Engineer: The target is the LacA subunit of galactose-6-phosphate isomerase from Staphylococcus aureus: MAIIIGSDEAGKRLKEVIKSYLLDNKYDVVDVTEGQEVDFVDATLAVAKDVQSQEGNLGIVIDAFGAGSFMVATKIKGMIAAEVSDERSGYMTRGHNNSRMITMGSEIVGDTLAKNVVKGFVEGKYDGGRHQIRVDMLNKMC

The starting design is a 64-residue minibinder: SIREETKALAEELIAYLRDHGWPEEAVQLVEKAFGHAKTEEDLGILYDELEAMLALAKADPANQ

The predicted pose of the binder on its target:
Amino acid sequence: MAIIIGSDEAGKRLKEVIKSYLLDNKYDVVDVTEGQEVDFVDATLAVAKDVQSQEGNLGIVIDAFGAGSFMVATKIKGMIAAEVSDERSGYMTRGHNNSRMITMGSEIVGDTLAKNVVKGFVEGKYDGGRHQIRVDMLNKMC
Amino acid sequence: SIREETKALAEELIAYLRDHGWPEEAVQLVEKAFGHAKTEEDLGILYDELEAMLALAKADPANQ
Repeated sequence: MAIIIGSDEAGKRLKEVIKSYLLDNKYDVVDVTEGQEVDFVDATLAVAKDVQSQEGNLGIVIDAFGAGSFMVATKIKGMIAAEVSDERSGYMTRGHNNSRMITMGSEIVGDTLAKNVVKGFVEGKYDGGRHQIRVDMLNKMC
Repeated sequence: SIREETKALAEELIAYLRDHGWPEEAVQLVEKAFGHAKTEEDLGILYDELEAMLALAKADPANQ
């Protein structure tokens, strides 16, 4: 399982925060927009391509507000994606849709919230008890 | 003002998304983005993003 990550310029700072978090936790991370200046359309398409290249891959796309990347993702055949802008929305969407991609807004979420959302996303299971424990923890933080 | 212009564009995008079958989650995200932008710099960034989102929505073959 690889975690595919990408961003436009507005999301680059938060992407690096998330990338460092994932690497520190020993995930296999592929940054498809590393060293590039791309818009949210191209960033989302590049992440989706690598997510769909192998079963079990997950994707994370960051732009300024998360909305543009979400709109792009909804038009990718076979992709189940969610925008996450608070802990509750992210966990509920993943649990209902078994999302393989999330989008986030660097203008919407702070670093700590983003790391907690990403942790839940990459460690979450579609069903099972550990998922419920994480939802409860996030609800208390809100 | 930039705030009034950005609000008008957000409302135009929201109306377009609803009229053309985009998920309500997309509408909610646009509303959240506008509610979050407080400074003229934030509004400028958001205005450019809204233009790009509206262009994307109009280019979708399902909506043409």

Where do the two meet?

Analyst: The binder's second and third helices cover a largely hydrophobic target patch that includes Phe40, Phe65, Ala67, Gly68, Phe70 and Met71. Charged target residues lie nearby, among them Asp63, Lys75, Glu83 and Glu107. Every structure here, and every gain, loss or lack of change, is a computational estimate rather than a measurement.

Engineer: What does swapping the binder's alanine 26 to histidine do?

Analyst: Ala26, in the second helix, rests against target Phe70. The swap is predicted to improve binding greatly, and this variant becomes the current lead. His26 keeps that contact and reaches target Met71 and Thr74, while binder Glu49 gains a hydrogen bond to the backbone of target Gly68. The ring probably fills space that a methyl group leaves empty.

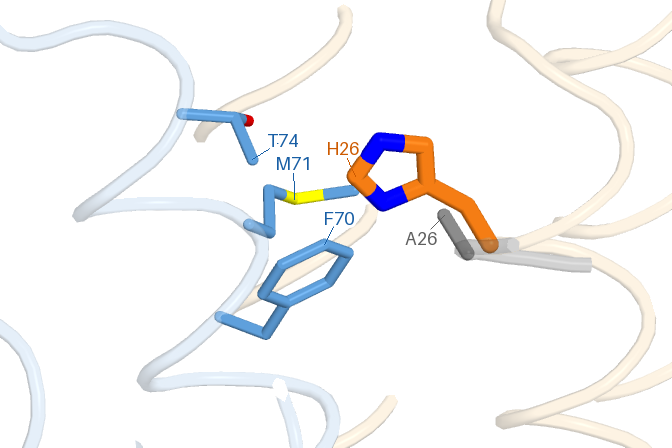
Alanine 26 to histidine, with the old side chain gray, the new one orange, and target Phe70, Met71 and Thr74 blue. Dashes in these pictures mark polar contacts in a single prediction; the text follows the consensus of the predictions, so the two can differ.

Engineer: And methionine 53 to leucine, with aspartate 60 to tyrosine?

Analyst: Met53, in the third helix, lies over target Ala67, Gly68 and Met71, and loop residue Asp60 forms a salt bridge with target Lys75. The pair is predicted to impair binding severely, so the lead stands. No reliable arrangement of the complex emerges. Branched leucine may fit poorly, or the lost charge may matter.

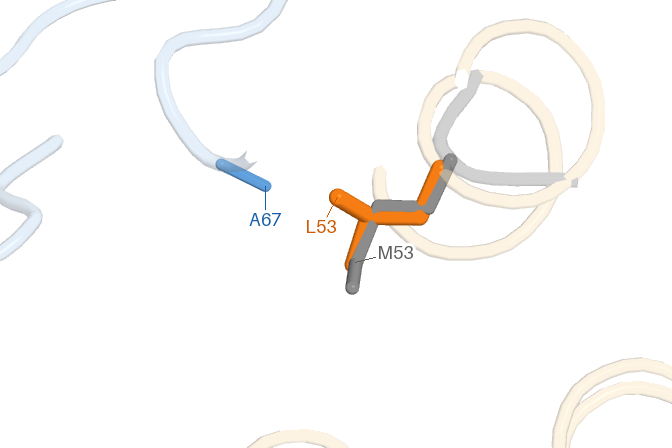
Methionine 53 to leucine near target Ala67, with the old binder superimposed on the new pose.

Engineer: What about alanine 33 to phenylalanine and glutamate 49 to valine?

Analyst: Both original residues touch target Phe65, and Glu49, in the third helix, also meets target Phe40 and Gly68. Predicted binding is greatly impaired, and neither swap is kept. The binder's placement becomes uncertain. Crowding near target Phe65 and the loss of glutamate's hydrogen bonding are both plausible causes.

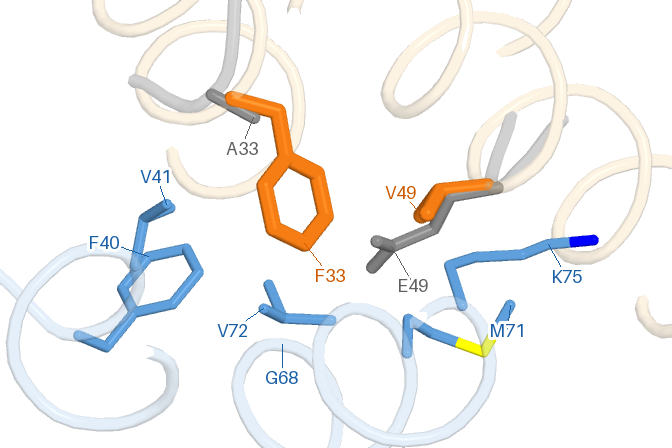
Glutamate 49 to valine and alanine 33 to phenylalanine, binders overlaid, with target Phe40, Gly68, Met71 and Lys75.

Engineer: How do glutamate 25 to glutamine and isoleucine 45 to leucine fare?

Analyst: Glu25 in the second helix contacts target Phe70, and Ile45 in the third contacts target Phe65. This variant is predicted to improve binding and takes over as the current lead. Gln25 stays on Phe70, while Leu45 only grazes target Ala10, Ala64, Phe65 and Glu107. The contacts don't explain the gain, and neither swap can be credited alone.

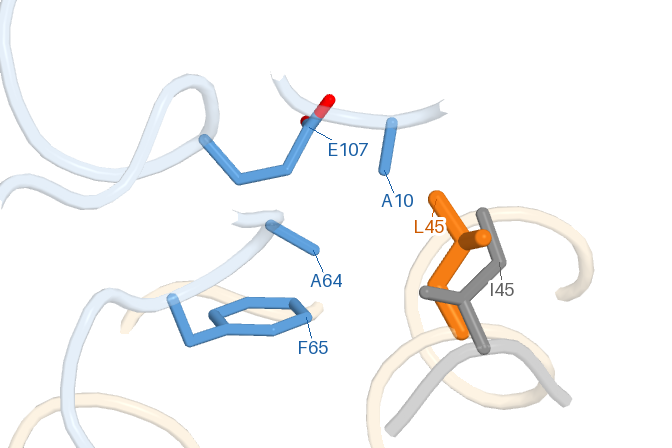
Isoleucine 45 to leucine, with target Ala10, Ala64, Phe65 and Glu107.

Engineer: What happens with glutamine 25 to phenylalanine and aspartate 42 to valine?

Analyst: Gln25 touches target Phe70, and Asp42, in the third helix, sits near the like charge of target Glu107. Predicted binding is essentially unchanged, so the lead stays. Phe25 adds target Tyr91, and Val42 meets target Phe65 and Glu107, but binder Ala37 loses touch with Phe65. Gains and losses may cancel.

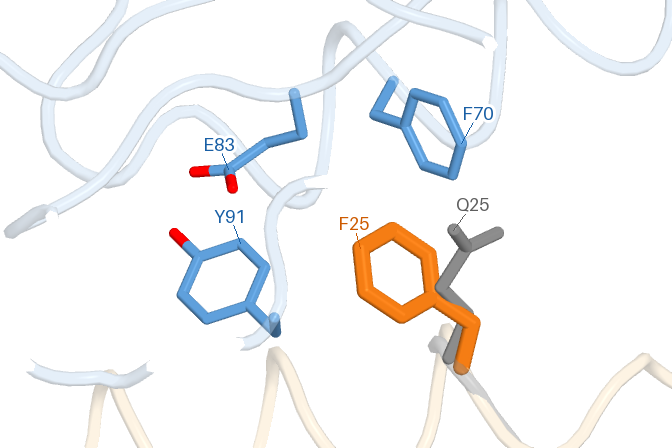
Glutamine 25 to phenylalanine, with target Phe70, Glu83 and Tyr91.

Engineer: And leucine 29 to tryptophan, with lysine 32 to serine?

Analyst: Both sit in the second helix, Leu29 against target Ala67, Phe70 and Glu83, and Lys32 touching target Ile108 and hydrogen-bonding to Ser85. The swaps are predicted to impair binding sharply and are dropped. The binder sits differently, with Trp29 at target Asp127, Gly128 and Gly129, and Ser32 lacking a stable partner. Tryptophan may be too large for the original spot, though losing lysine could contribute.

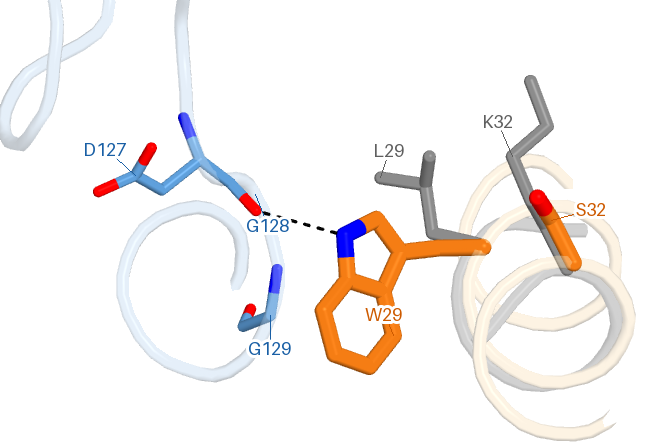
Leucine 29 to tryptophan and lysine 32 to serine, binders overlaid, with target Asp127, Gly128 and Gly129.

Engineer: What of histidine 36 to serine and glutamate 49 to glutamine?

Analyst: His36, in the second helix, leans on target Ile108. Glu49 hydrogen-bonds to the target backbone at Phe65, Ala67 and Gly68, despite nearby Asp63. This variant is predicted to impair binding and is set aside. Ser36 hardly reaches Ile108, and of those backbone bonds Gln49 keeps only that to Gly68. Either loss could outweigh any relief of charge repulsion.

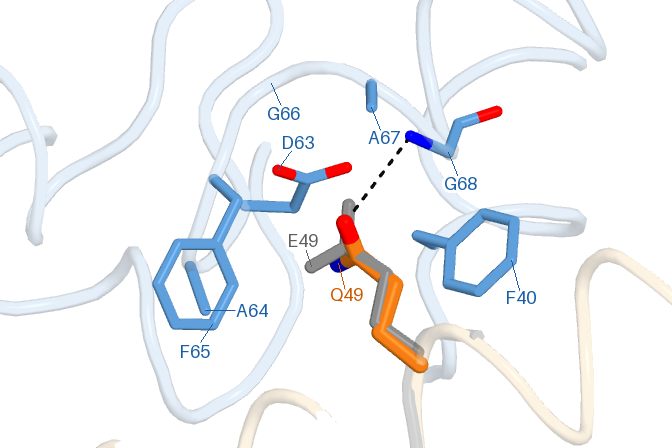
Glutamate 49 to glutamine, with target Phe40 and Asp63 through Gly68.

Engineer: How about methionine 53 to phenylalanine and leucine 56 to glutamate?

Analyst: Met53 covers target Ala67, Gly68 and Met71, and Leu56, a helical turn along, touches target Phe40, Val41 and Met71. A large impairment of binding is predicted, leaving the lead in place. There is no dependable structure to inspect, but a rigid ring may clash here, and burying a charge among hydrophobic residues is usually costly.

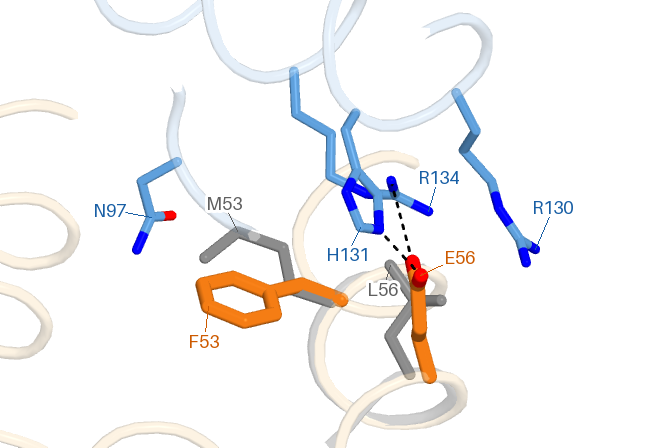
Leucine 56 to glutamate and methionine 53 to phenylalanine, binders overlaid, with target Asn97, Arg130, His131 and Arg134.

Engineer: And histidine 26 to glutamate, with leucine 56 to valine?

Analyst: His26 contacts target Phe70, Met71 and Thr74, while Leu56 contacts target Phe40, Val41 and Met71. These swaps are predicted to impair binding heavily and are not carried forward. The binder cannot be placed with confidence. Both may weaken packing around target Met71, one by introducing charge and the other by shortening the side chain.

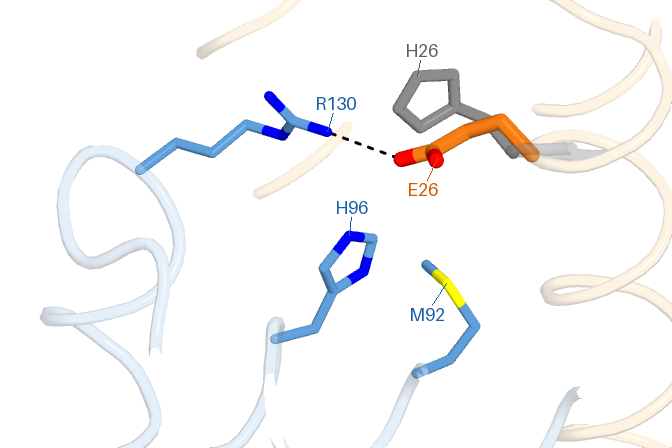
Histidine 26 to glutamate, binders overlaid, with target Met92, His96 and Arg130.

Engineer: What does histidine 26 to phenylalanine do alone?

Analyst: It replaces the ring lying against target Phe70, Met71 and Thr74. It is predicted to impair binding, so histidine stays. Phe26 touches the same residues, which leaves the loss unexplained by contacts. Histidine's smaller, more polar ring may better suit a spot beside threonine.

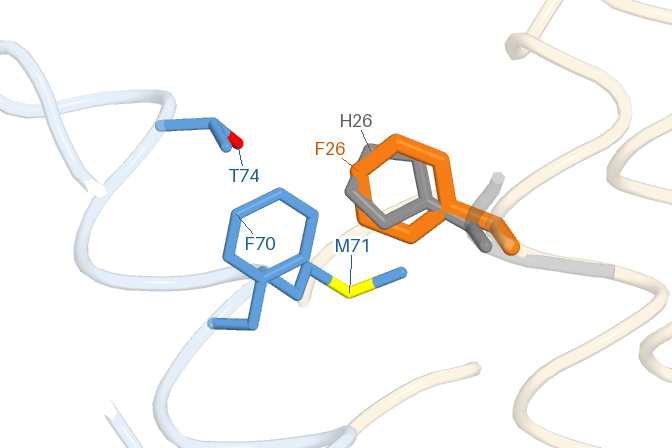
Histidine 26 to phenylalanine, with target Phe70, Met71 and Thr74.

Engineer: What about leucine 29 to valine and aspartate 60 to phenylalanine?

Analyst: Leu29 sits on target Ala67, Phe70 and Glu83, and Asp60 pairs with target Lys75. The combination is predicted to impair binding, and the lead holds. Both new residues keep those neighbours, but Phe60 cannot form the salt bridge. That loss, or looser packing by the shorter valine, may be responsible.

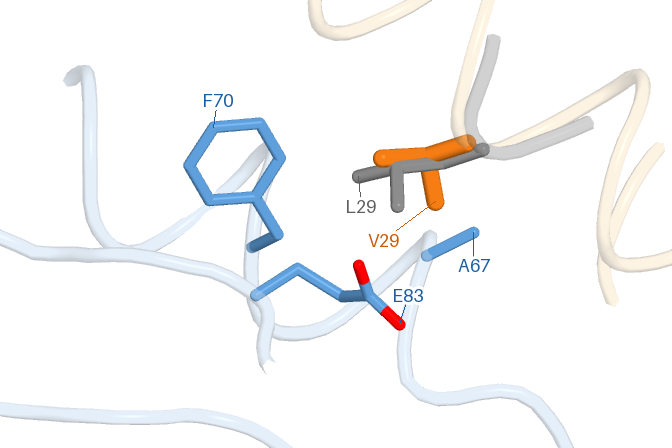
Leucine 29 to valine, with target Ala67, Phe70 and Glu83.

Engineer: And glutamate 41 to arginine?

Analyst: Glu41, in the third helix, has no consistent target partner. The swap is predicted to improve binding slightly, making this the current lead. Arg41 forms a salt bridge with target Glu107, so the benefit likely comes from offering an opposite charge to this acidic edge.

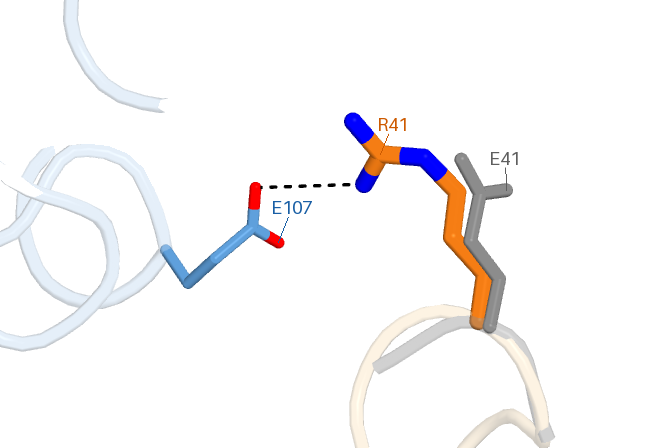
Glutamate 41 to arginine, with target Glu107.

Engineer: How do aspartate 42 to glutamine and glutamine 64 to asparagine compare?

Analyst: Asp42 lies near the negative charge of target Glu107, while Gln64, at the binder's tail, makes no lasting contact. Together the swaps are predicted to improve binding, and both enter the current lead. Gln42 hydrogen-bonds to Glu107, Asn64 stays free, and binder Lys32 gains a salt bridge with target Glu83. Trading repulsion for a hydrogen bond is a plausible reason, though that swap isn't isolated.

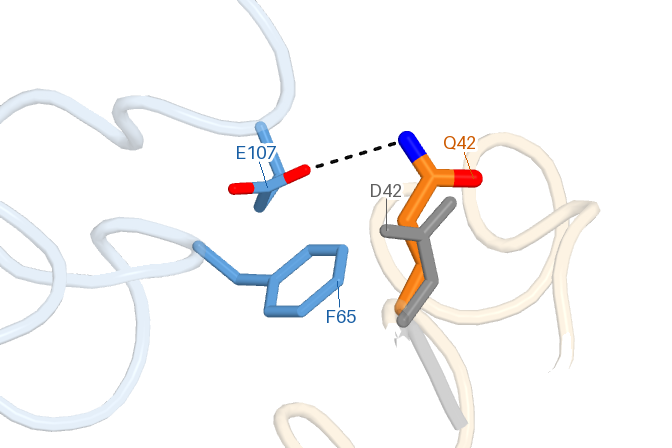
Aspartate 42 to glutamine, with target Phe65 and Glu107.

Engineer: What happens with glutamate 49 to tyrosine?

Analyst: Glu49 touches target Phe40 and bonds to the backbone of target Phe65, Ala67 and Gly68. Binding is predicted to stay about level, and glutamate is retained. Tyr49 packs more widely, hydrogen-bonding to target Asp63 and the backbone of Gly66, Ala67 and Gly68. Binder Lys32 shifts its salt bridge from target Glu83 to Asp86. One network apparently substitutes for another.

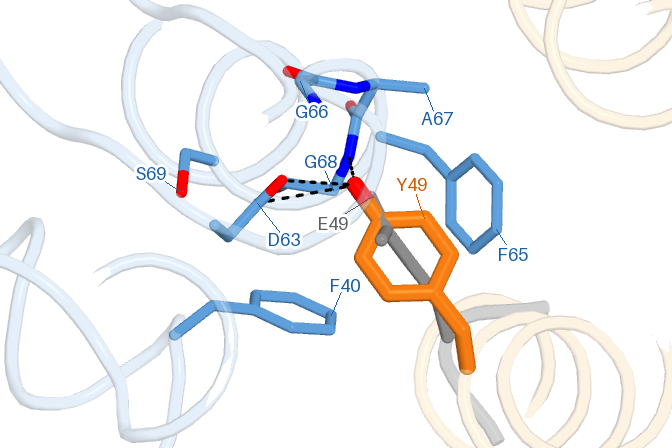
Glutamate 49 to tyrosine, with target Phe40, Asp63 and Phe65 through Ser69.

Engineer: And histidine 36 to leucine, with alanine 62 to tyrosine?

Analyst: His36 rests on target Ile108, and Ala62, in the tail, brushes target Lys75. The variant is predicted to impair binding slightly and is not adopted. The new residues make much the same contacts, and binder Pro23 and Glu24 pick up others near the target's C-terminus. Nothing there explains the small loss.

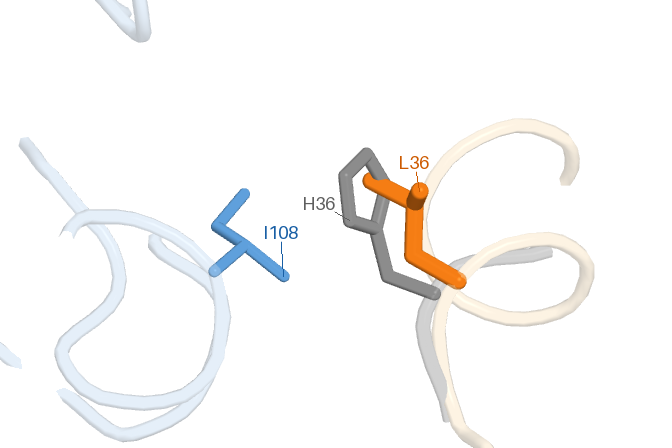
Histidine 36 to leucine, with target Ile108.

Engineer: What about glutamate 49 to alanine?

Analyst: Glu49 engages the target backbone at Phe65, Ala67 and Gly68. Alanine is predicted to impair binding drastically, so the lead is unchanged. No trustworthy bound arrangement remains, possibly because a methyl group offers nothing polar to this stretch of backbone.

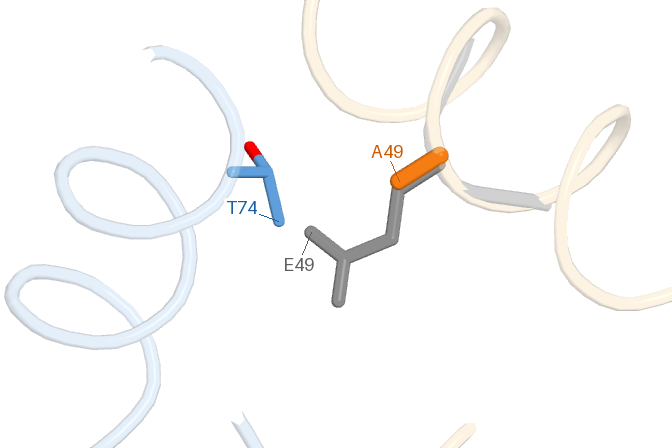
Glutamate 49 to alanine, binders overlaid, with target Thr74.

Engineer: And glutamine 42 to glutamate, with methionine 53 to phenylalanine?

Analyst: Gln42 bonds to target Glu107, and Met53 lies on target Ala67, Gly68 and Met71. Predicted binding is severely impaired, and both swaps are discarded. The binder's position is unresolved, as in the other variants replacing Met53. That suggests methionine's flexibility matters, but each has a second swap, here one that may restore repulsion with Glu107.

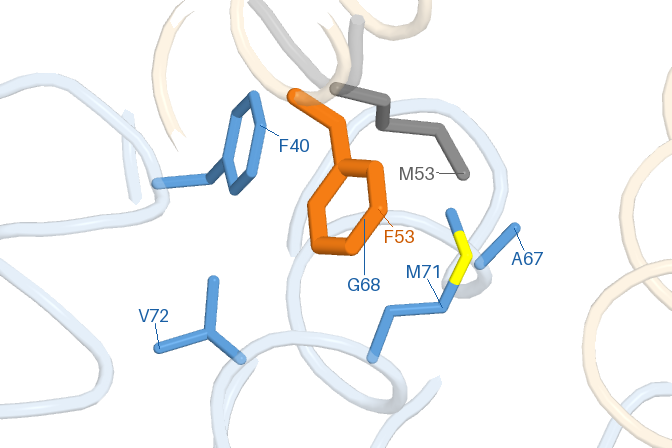
Methionine 53 to phenylalanine, with target Phe40, Ala67, Gly68, Met71 and Val72.

Engineer: What does glutamate 49 to serine do?

Analyst: Glu49 makes its backbone bonds close to acidic target Asp63. Little change in binding is predicted, and the lead keeps glutamate. Ser49 only skims target Phe40, Ala64 and Phe65, so those bonds appear dispensable. Shedding the charge while staying polar might compensate, but the contacts don't explain why serine differs so much from alanine.

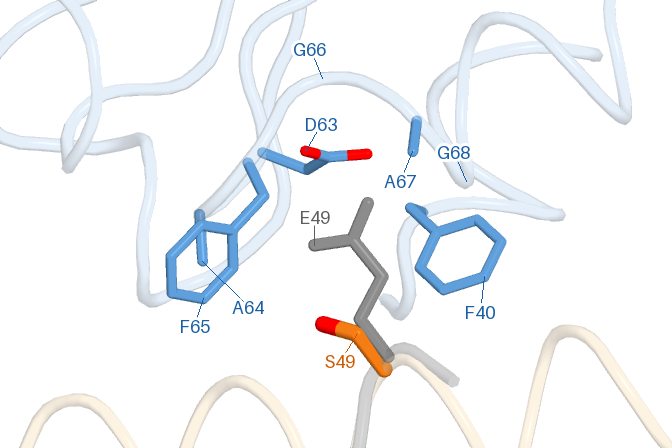
Glutamate 49 to serine, with target Phe40 and Asp63 through Gly68.

Engineer: And leucine 45 to serine?

Analyst: In the current lead, Leu45 lies against target Glu107. The predicted effect on binding is about neutral, so leucine remains. Ser45 makes only glancing contact with target Ala64 and Phe65, suggesting that this position contributes little packing.

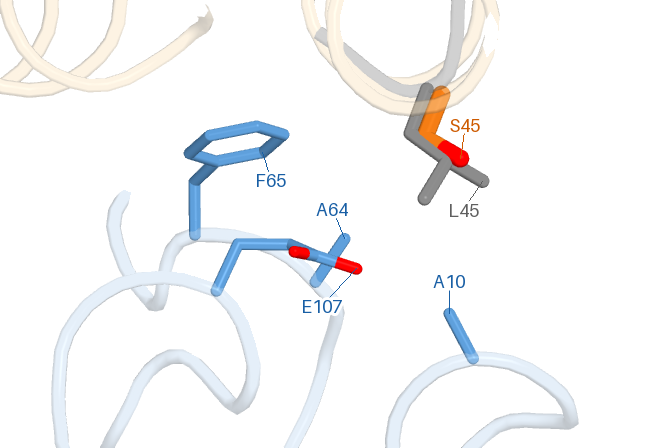
Leucine 45 to serine, with target Ala10, Ala64, Phe65 and Glu107.

Engineer: Which design comes out best overall?

Analyst: The one carrying Gln25, His26, Arg41, Gln42, Leu45 and Asn64, which has a confidently modelled interface and is predicted to bind far better than the start: SIREETKALAEELIAYLRDHGWPEQHVQLVEKAFGHAKTERQLGLLYDELEAMLALAKADPANN

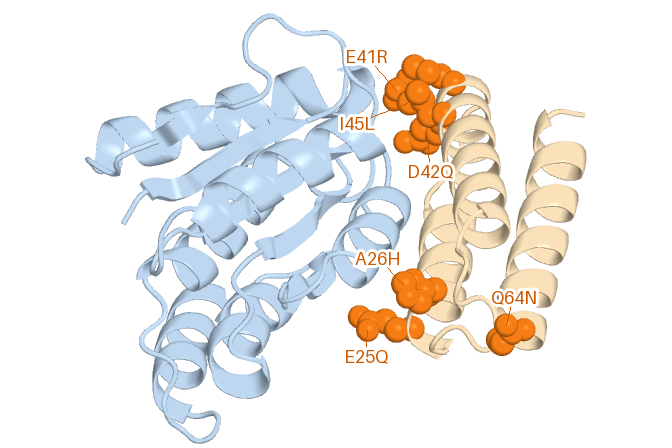
The final complex, with the target pale blue, the binder pale orange, and side chains that differ from the start as orange spheres.

Engineer: So what does this target want from a binder?

Analyst: The predictions favor closely fitted side chains over its hydrophobic patch. The clearest case is histidine at binder position 26, against target Phe70, Met71 and Thr74, where it beats both alanine and phenylalanine. They also favor keeping the binder's hydrophobic Leu29, Met53 and Leu56, though that evidence comes from paired swaps. At binder position 49, facing the target backbone around Gly68, glutamate, tyrosine and serine do about equally well. Polarity may not be sufficient, since the paired variant containing glutamine falls behind.

Around the edge, the predictions favor complementary partners: a positive residue at binder position 41 and, less certainly, a neutral hydrogen-bonding one at 42, both facing target Glu107. The best design also keeps Lys32 for target Glu83 and Ser85, and Asp60 for target Lys75. Binder positions 25 and 45 look tolerant.

The predictions argue against alanine at 49. From paired swaps, they also caution against valine there, large rings at 29, 33 or 53, and negative charge at 26, 42 or 56. Extra contacts alone do not reliably improve predicted binding.